The target is a phage repressor protein. Its site combines helical surface, bearing hydrophobic side chains, a histidine and a lysine, with an acidic loop and both ends of the chain.

Target sequence: MVVNTQKLKGKIVEKNTTQENVAKLCGMDRTTFYRKMKKGGDDFTIGEIHSMVSGIPLTKDEAMEIFF

Starting design, a 94-residue minibinder: VDFEKLARKQVKREPIFDVMVKKKAKEGVSSPEGLTEEDIFLLKALAAALTRMAIKAAGHKVKDVSKETQGSIFSQFFPIVLRLFMEHIRRRAQ

The two are predicted to dock like this:
């Protein structure tokens, strides 16, 4: 269950948003979000994952492919 | 590895867990059959996070551990996380 950060980046672009906006959804600054992405996404909390799923948004299938 | 201890510790660090507990208790949910797909997704996400944490605590990178081993560890955590969730719901309902 390695986080697919490349697919997450692709979905961010597809939904016409930015990593900075997604960071805001999660309640963090963009530098922290970039750091977590660079580390492979292992440090995202379930609250942050939930915020991304609801706010980007991601479908259930997309979220399963990215986070599981 | 003490799966129970790690799960109980991590639950305290996830504020959304308590939010979910309060919501389910208010709804009168008393068994796992009453949980939504969203509830199960979040519990799975918590079990996945615990799996990654346990692997890293053992000194390994998650990407270097087989999917089979990751799945085995996840299968240890998920029942615990689900049971803890139901315990908190029932305790809150009292």
């Amino acid at each position: 269950m390695v986080v697919n950060t490349q697919k997450l980046k692709g979905k961010i672009v597809e939904k016409n948003t930015t990593q900075e906006n997604v960071a805001k959804l999660c309640g963090m600054d963009r530098t922290t979000f970039y750091r977590k992405m660079k580390k492979g996404g292992d440090d995202f909390t379930i609250g942050e994952i939930h915020s991304m799923v609801s706010g980007i948004p991601l479908t259930k299938d997309e979220a399963m492919e990215i986070f599981f | 590895v003490d799966f129970e201890k790690l799960a109980r510790k991590q639950v305290k660090r996830e504020p959304i867990f308590d939010v979910m507990v309060k919501k389910k208790a208010k709804e009168g949910v008393s068994s796992p059959e009453g949980l939504t797909e969203e509830d199960i997704f979040l519990l799975k996400a918590l079990a996945a996070a615990l799996t990654r944490m346990a692997i890293k605590a053992a000194g390994h990178k998650v990407k270097d551990v087989s999917k089979e081993t990751q799945g085995s560890i996840f299968s240890q955590f998920f029942p615990i996380v689900l049971r803890l969730f139901m315990e908190h719901i029932r305790r809150r309902a009292q």

All structures and binding effects described here are computed, and none has been tested experimentally.

The binder initially engages mainly through helix 3, which runs from target H50, V53 and K60, past I46 and F68, to M1, D42 and D43. Binder E14 and I16 also meet target I46, while helix 4 reaches target M1. Each step modifies the current lead, the best design up to that point, and is compared with it.

## Step 1: R8K

R8K leaves predicted binding essentially unchanged. Neither arginine nor lysine at this helix 1 position makes a persistent contact with the target, consistent with a neutral exchange of positive side chains. The starting design remains the current lead.

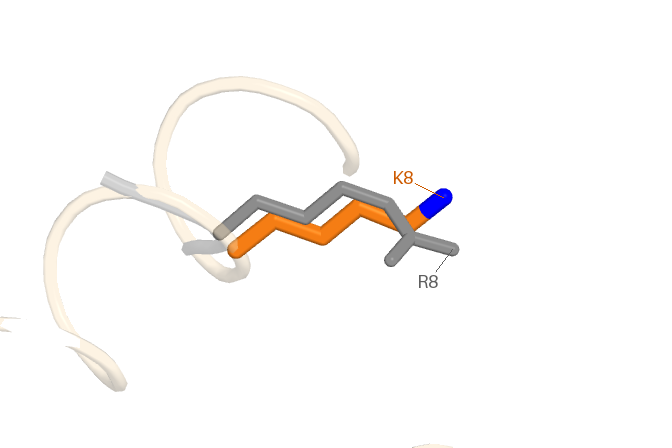
Binder R8K, with the old side chain in gray and the new one in orange; target residues, blue in other close-ups, are too distant to appear. Only one of the repeated predictions is pictured each time, with dashes for its possible hydrogen bonds; a bond that most other predictions lack is treated as absent in the text.

## Step 2: A49K

A49K, in helix 3, is predicted to boost binding greatly and is carried forward. The alanine has no stable partner, whereas the lysine hydrogen-bonds to the backbone of target F44. Its reach and its positive charge beside the acidic loop plausibly explain the gain.

Other contacts shift too. Binder A45 moves from target I46 to F68, binder R52 packs against target M1 instead of D42, and binder V62 meets target V2. Binder K56 loses its salt bridge to target D43.

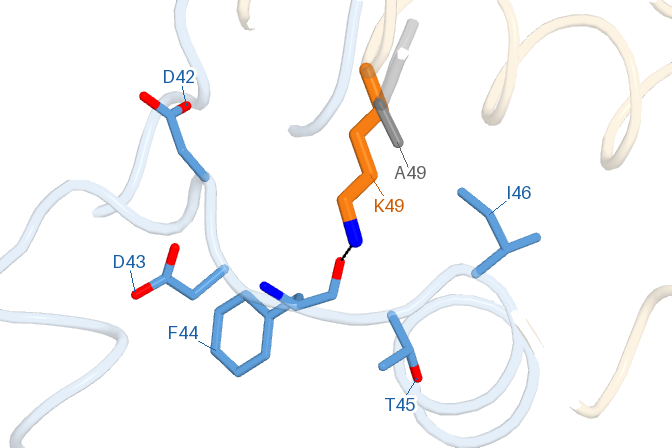
Binder A49K beside target D42, D43, F44, T45 and I46.

## Step 3: L46K

With L46K, predicted affinity decreases sharply, and the leucine is retained. This helix 3 residue rests against target I46 in the current lead. The variant cannot be placed reliably on the target, so its contacts are unknown, but burying a charge against isoleucine is likely to be costly.

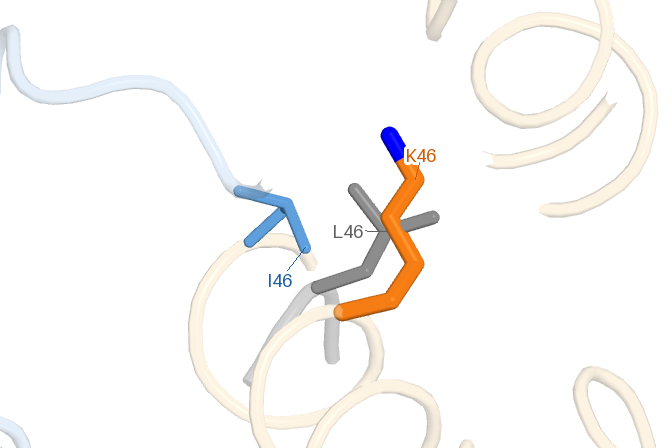
Binder L46K with target I46.

## Step 4: L42Y

L42Y comes out behind in the prediction and is set aside. Both side chains reach from helix 3 to target I46 and H50, but with tyrosine, the neighboring binder F41 loses contact with target V53. The larger ring may disturb the adjacent packing.

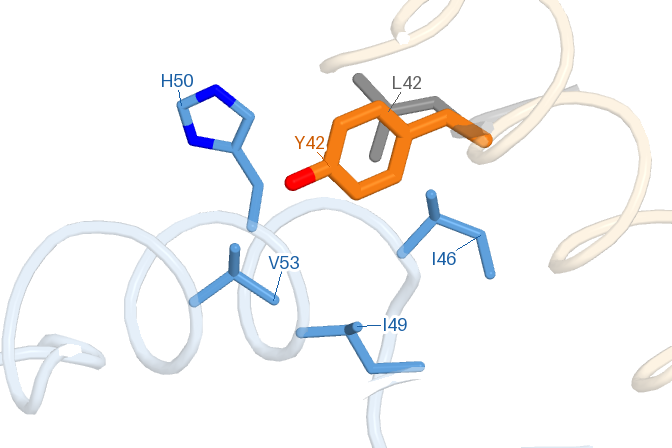
Binder L42Y among target I46, I49, H50 and V53.

## Step 5: A48L

Predicted binding is much weaker with A48L, so the current lead stands. Leucine contacts target F68 from helix 3 as alanine does, yet binder K44 separates from F68 and binder F74 from target M1. The extra bulk appears to wedge apart a closely fitted region.

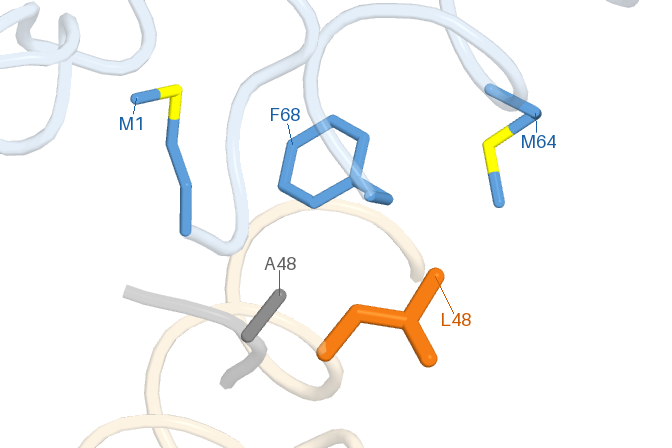
Binder A48L with target M1, M64 and F68.

## Step 6: E38Y

E38Y increases predicted affinity and enters the current lead. The glutamate, early in helix 3, hydrogen-bonds to target H50. Tyrosine keeps a hydrogen bond to that residue and also lays its ring against H50 and V53. The benefit probably comes from covering more surface without abandoning the polar partner.

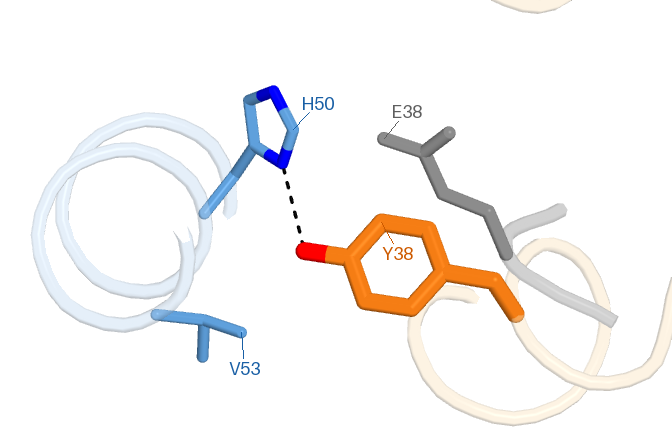
Binder E38Y beside target H50 and V53.

## Step 7: A48S

A48S is inferior by the score and is not kept. Where alanine packs against target F68, serine only grazes target M1 and F67. A hydrogen bond from binder R52 to the backbone of target F67 also disappears. A hydroxyl seems poorly suited to these nonpolar surroundings; together with A48L, this suggests a preference for a side chain both small and nonpolar.

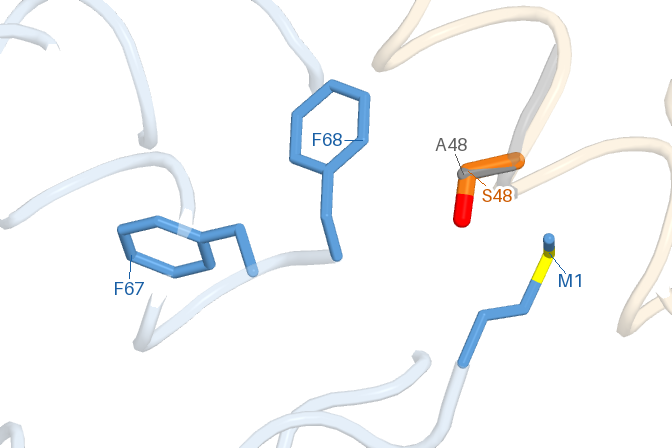
Binder A48S with target M1, F67 and F68.

## Step 8: A48S and P79S

Combining A48S with P79S is predicted to diminish binding, and neither is adopted. Binder S48 only brushes target M1, F67 and F68, and the bond from binder R52 to F67 is again absent. Position 79, in helix 4, has no lasting target contact as proline or serine. The result resembles that of A48S alone, with no sign of compensation from P79S.

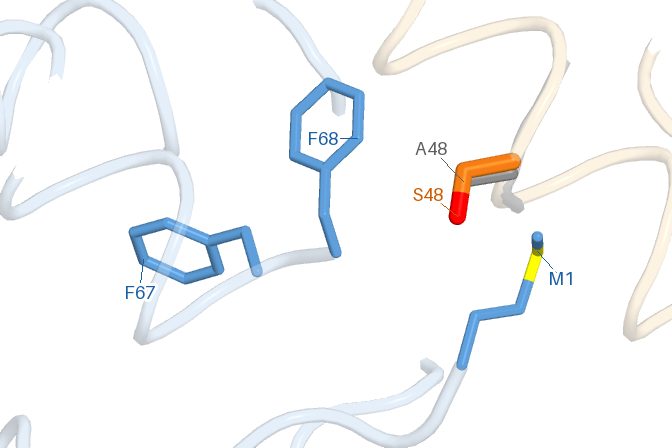
Binder A48S in the double variant, with target M1, F67 and F68.

## Step 9: F74L

Predicted binding is weaker after F74L, and phenylalanine stays. Either residue reaches target M1 from helix 4, so the contacts do not explain the difference. An aromatic ring may simply offer methionine a more favorable surface.

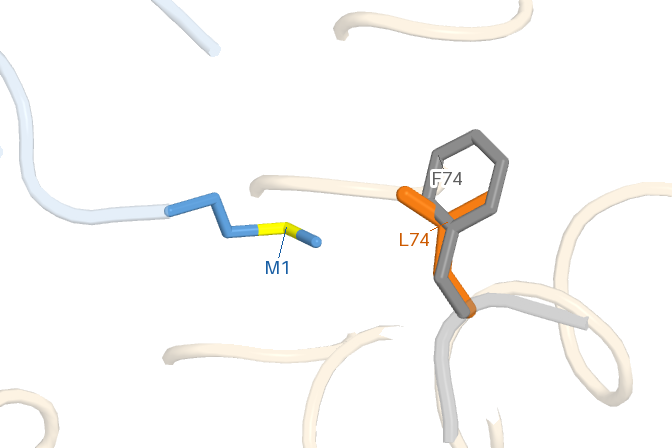
Binder F74L next to target M1.

## Step 10: V62I

V62I comes out about level in the prediction and is not carried forward. Both valine and isoleucine at this loop position lie against target V2, and the added carbon brings no new partner.

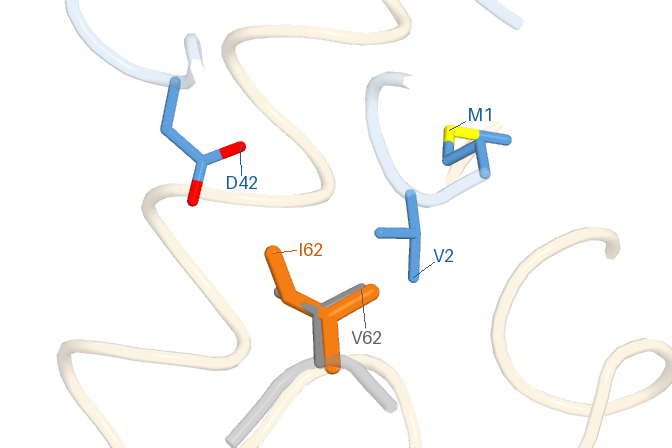
Binder V62I with target M1, V2 and D42.

## Step 11: Y38W

Y38W falls far behind in the prediction, leaving tyrosine in place. Tryptophan still touches target V53 but gives up both the hydrogen bond and the packing with target H50. Farther along helix 3, binder K49 and R52 lose their bonds to the backbone of target F44 and F67, respectively. The bulkier ring may alter how the whole helix sits.

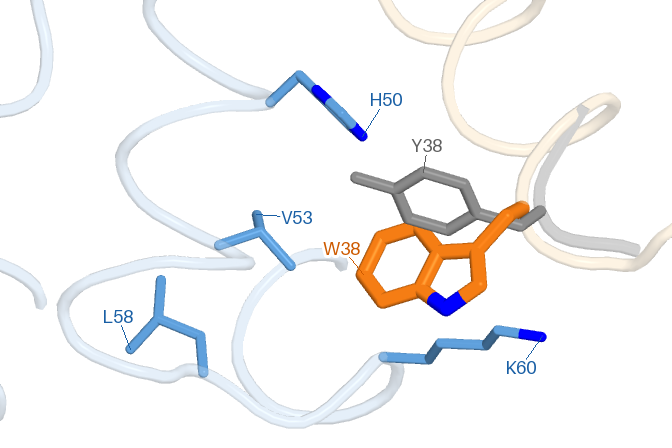
Binder Y38W among target H50, V53, L58 and K60.

## Step 12: Y38H and A45R

Together, Y38H and A45R are predicted to diminish binding severely, and both are discarded. In the current lead, these helix 3 positions meet target H50 and V53 (from Y38) and target F68 (from A45). The variant yields no dependable bound arrangement. A large, charged arginine could fit badly beside F68, but this step alone cannot separate the two effects.

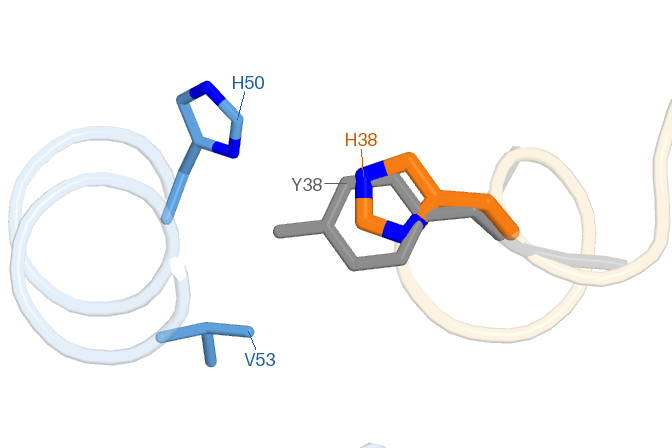
Binder Y38H, with the variant superimposed on the earlier design's pose, beside target H50 and V53.

## Step 13: F41I

Predicted affinity decreases steeply with F41I, which is rejected. The phenylalanine extends from helix 3 into a hydrophobic patch that includes target V53, A63, M64 and F68. With isoleucine, the binder's placement becomes uncertain. A shorter, branched side chain presumably cannot span this patch, despite being hydrophobic.

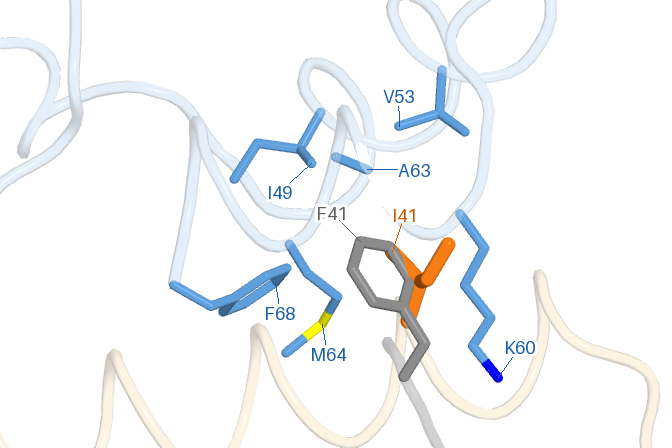
Binder F41I with target I49, V53, K60, A63, M64 and F68.

## Step 14: Y38H

On its own, Y38H is inferior by the score, and the current lead is unchanged. Histidine preserves the hydrogen bond and packing with target H50 but no longer reaches target V53. Of the residues tried here, only tyrosine engages both, which may account for its advantage. The loss is milder than in step 12, suggesting that A45R adds a penalty there.

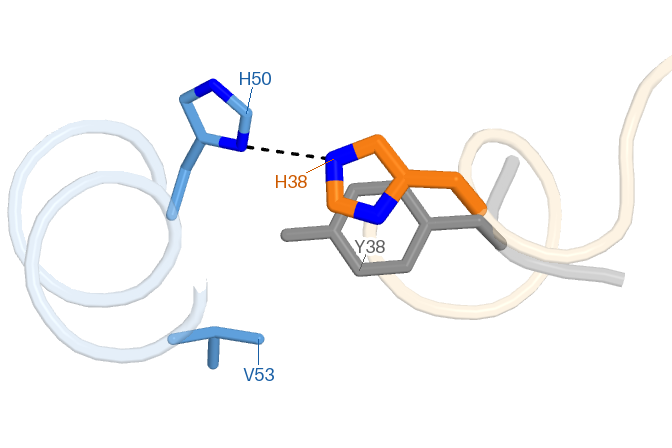
Binder Y38H beside target H50 and V53.

## Step 15: V11I and K44M

With V11I and K44M, predicted binding is stronger, and both join the current lead. Position 11 in helix 1 has no consistent target contact before or after. Position 44 in helix 3 keeps its contact with target F68, where uncharged methionine may suit the ring better than lysine, although neither substitution is tested alone. The bond from binder R52 to the backbone of target F67 is lost, so it appears dispensable.

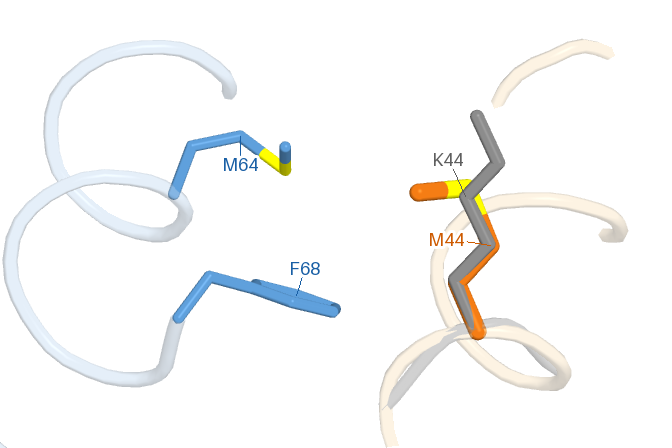
Binder K44M with target M64 and F68.

## Step 16: L42I

L42I is far inferior by the score and is dropped. Both isomers contact target I46, and the variant even brings binder A48 against target M1 and binder K49 against target I46. The contacts therefore leave the loss unexplained. With L42Y, it suggests that leucine's particular shape matters here.

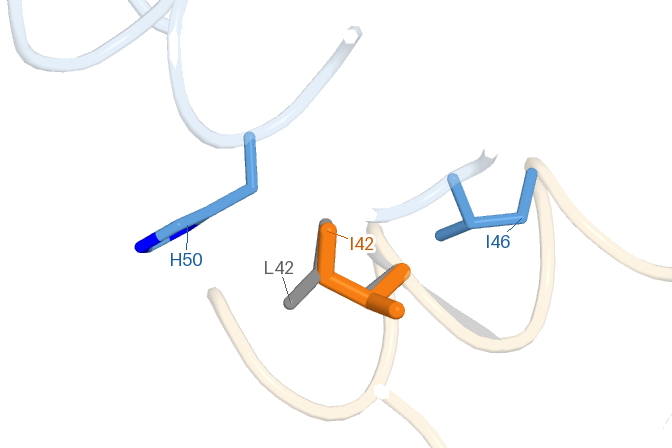
Binder L42I beside target I46 and H50.

## Step 17: K49I

K49I weakens predicted binding, so lysine is retained. Isoleucine trades the hydrogen bond to the backbone of target F44 for packing against target T45 and I46, while binder L42 loses contact with I46. Binder R52 shifts its packing from target M1 to D42, and binder E14 and R52 gain bonds to the backbone of target G47 and M1, respectively. These additions apparently do not replace what lysine offers at the acidic loop.

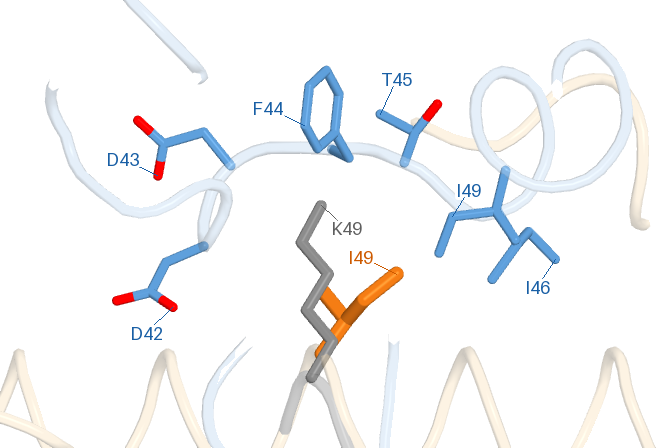
Binder K49I with target D42, D43, F44, T45, I46 and I49.

## Final design and site preferences

The best design is that of step 15, carrying V11I, E38Y, K44M and A49K. Its predicted binding is far stronger than that of the starting design, and its interface is modeled with confidence.

Final sequence: VDFEKLARKQIKREPIFDVMVKKKAKEGVSSPEGLTEYDIFLLMALAAKLTRMAIKAAGHKVKDVSKETQGSIFSQFFPIVLRLFMEHIRRRAQ

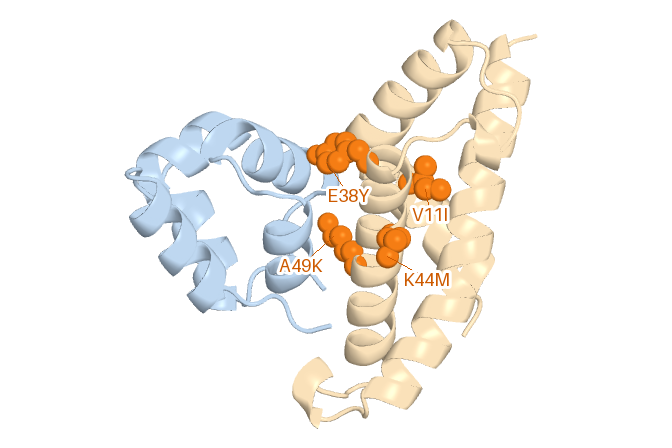
The final complex, with the target in pale blue, the binder in pale orange and side chains that differ from the start as orange spheres.

The predictions favor a binder helix with a closely fitted hydrophobic face. Binder F41 spans target I49, V53, A63, M64 and F68. Leucines at binder positions 42 and 46 cover target I46, while binder M44 and the small A45 and A48 surround target F68. Hydrogen bonds flank this face: binder Y38 bonds to target H50 while also covering V53, and binder K49 reaches the backbone of target F44. Against target M1, phenylalanine is preferred to leucine at binder position 74. Salt bridges from binder E37 to target K60 and from binder R52 and K56 to target D42 border the interface, though no step tests them.

The predictions disfavor charge at binder position 46 and probably arginine at 45, bulk or polarity at 48, and isoleucine at 41 or 49. Even related side chains fare worse at closely fitted positions, notably tryptophan or histidine for Y38 and isoleucine for L42.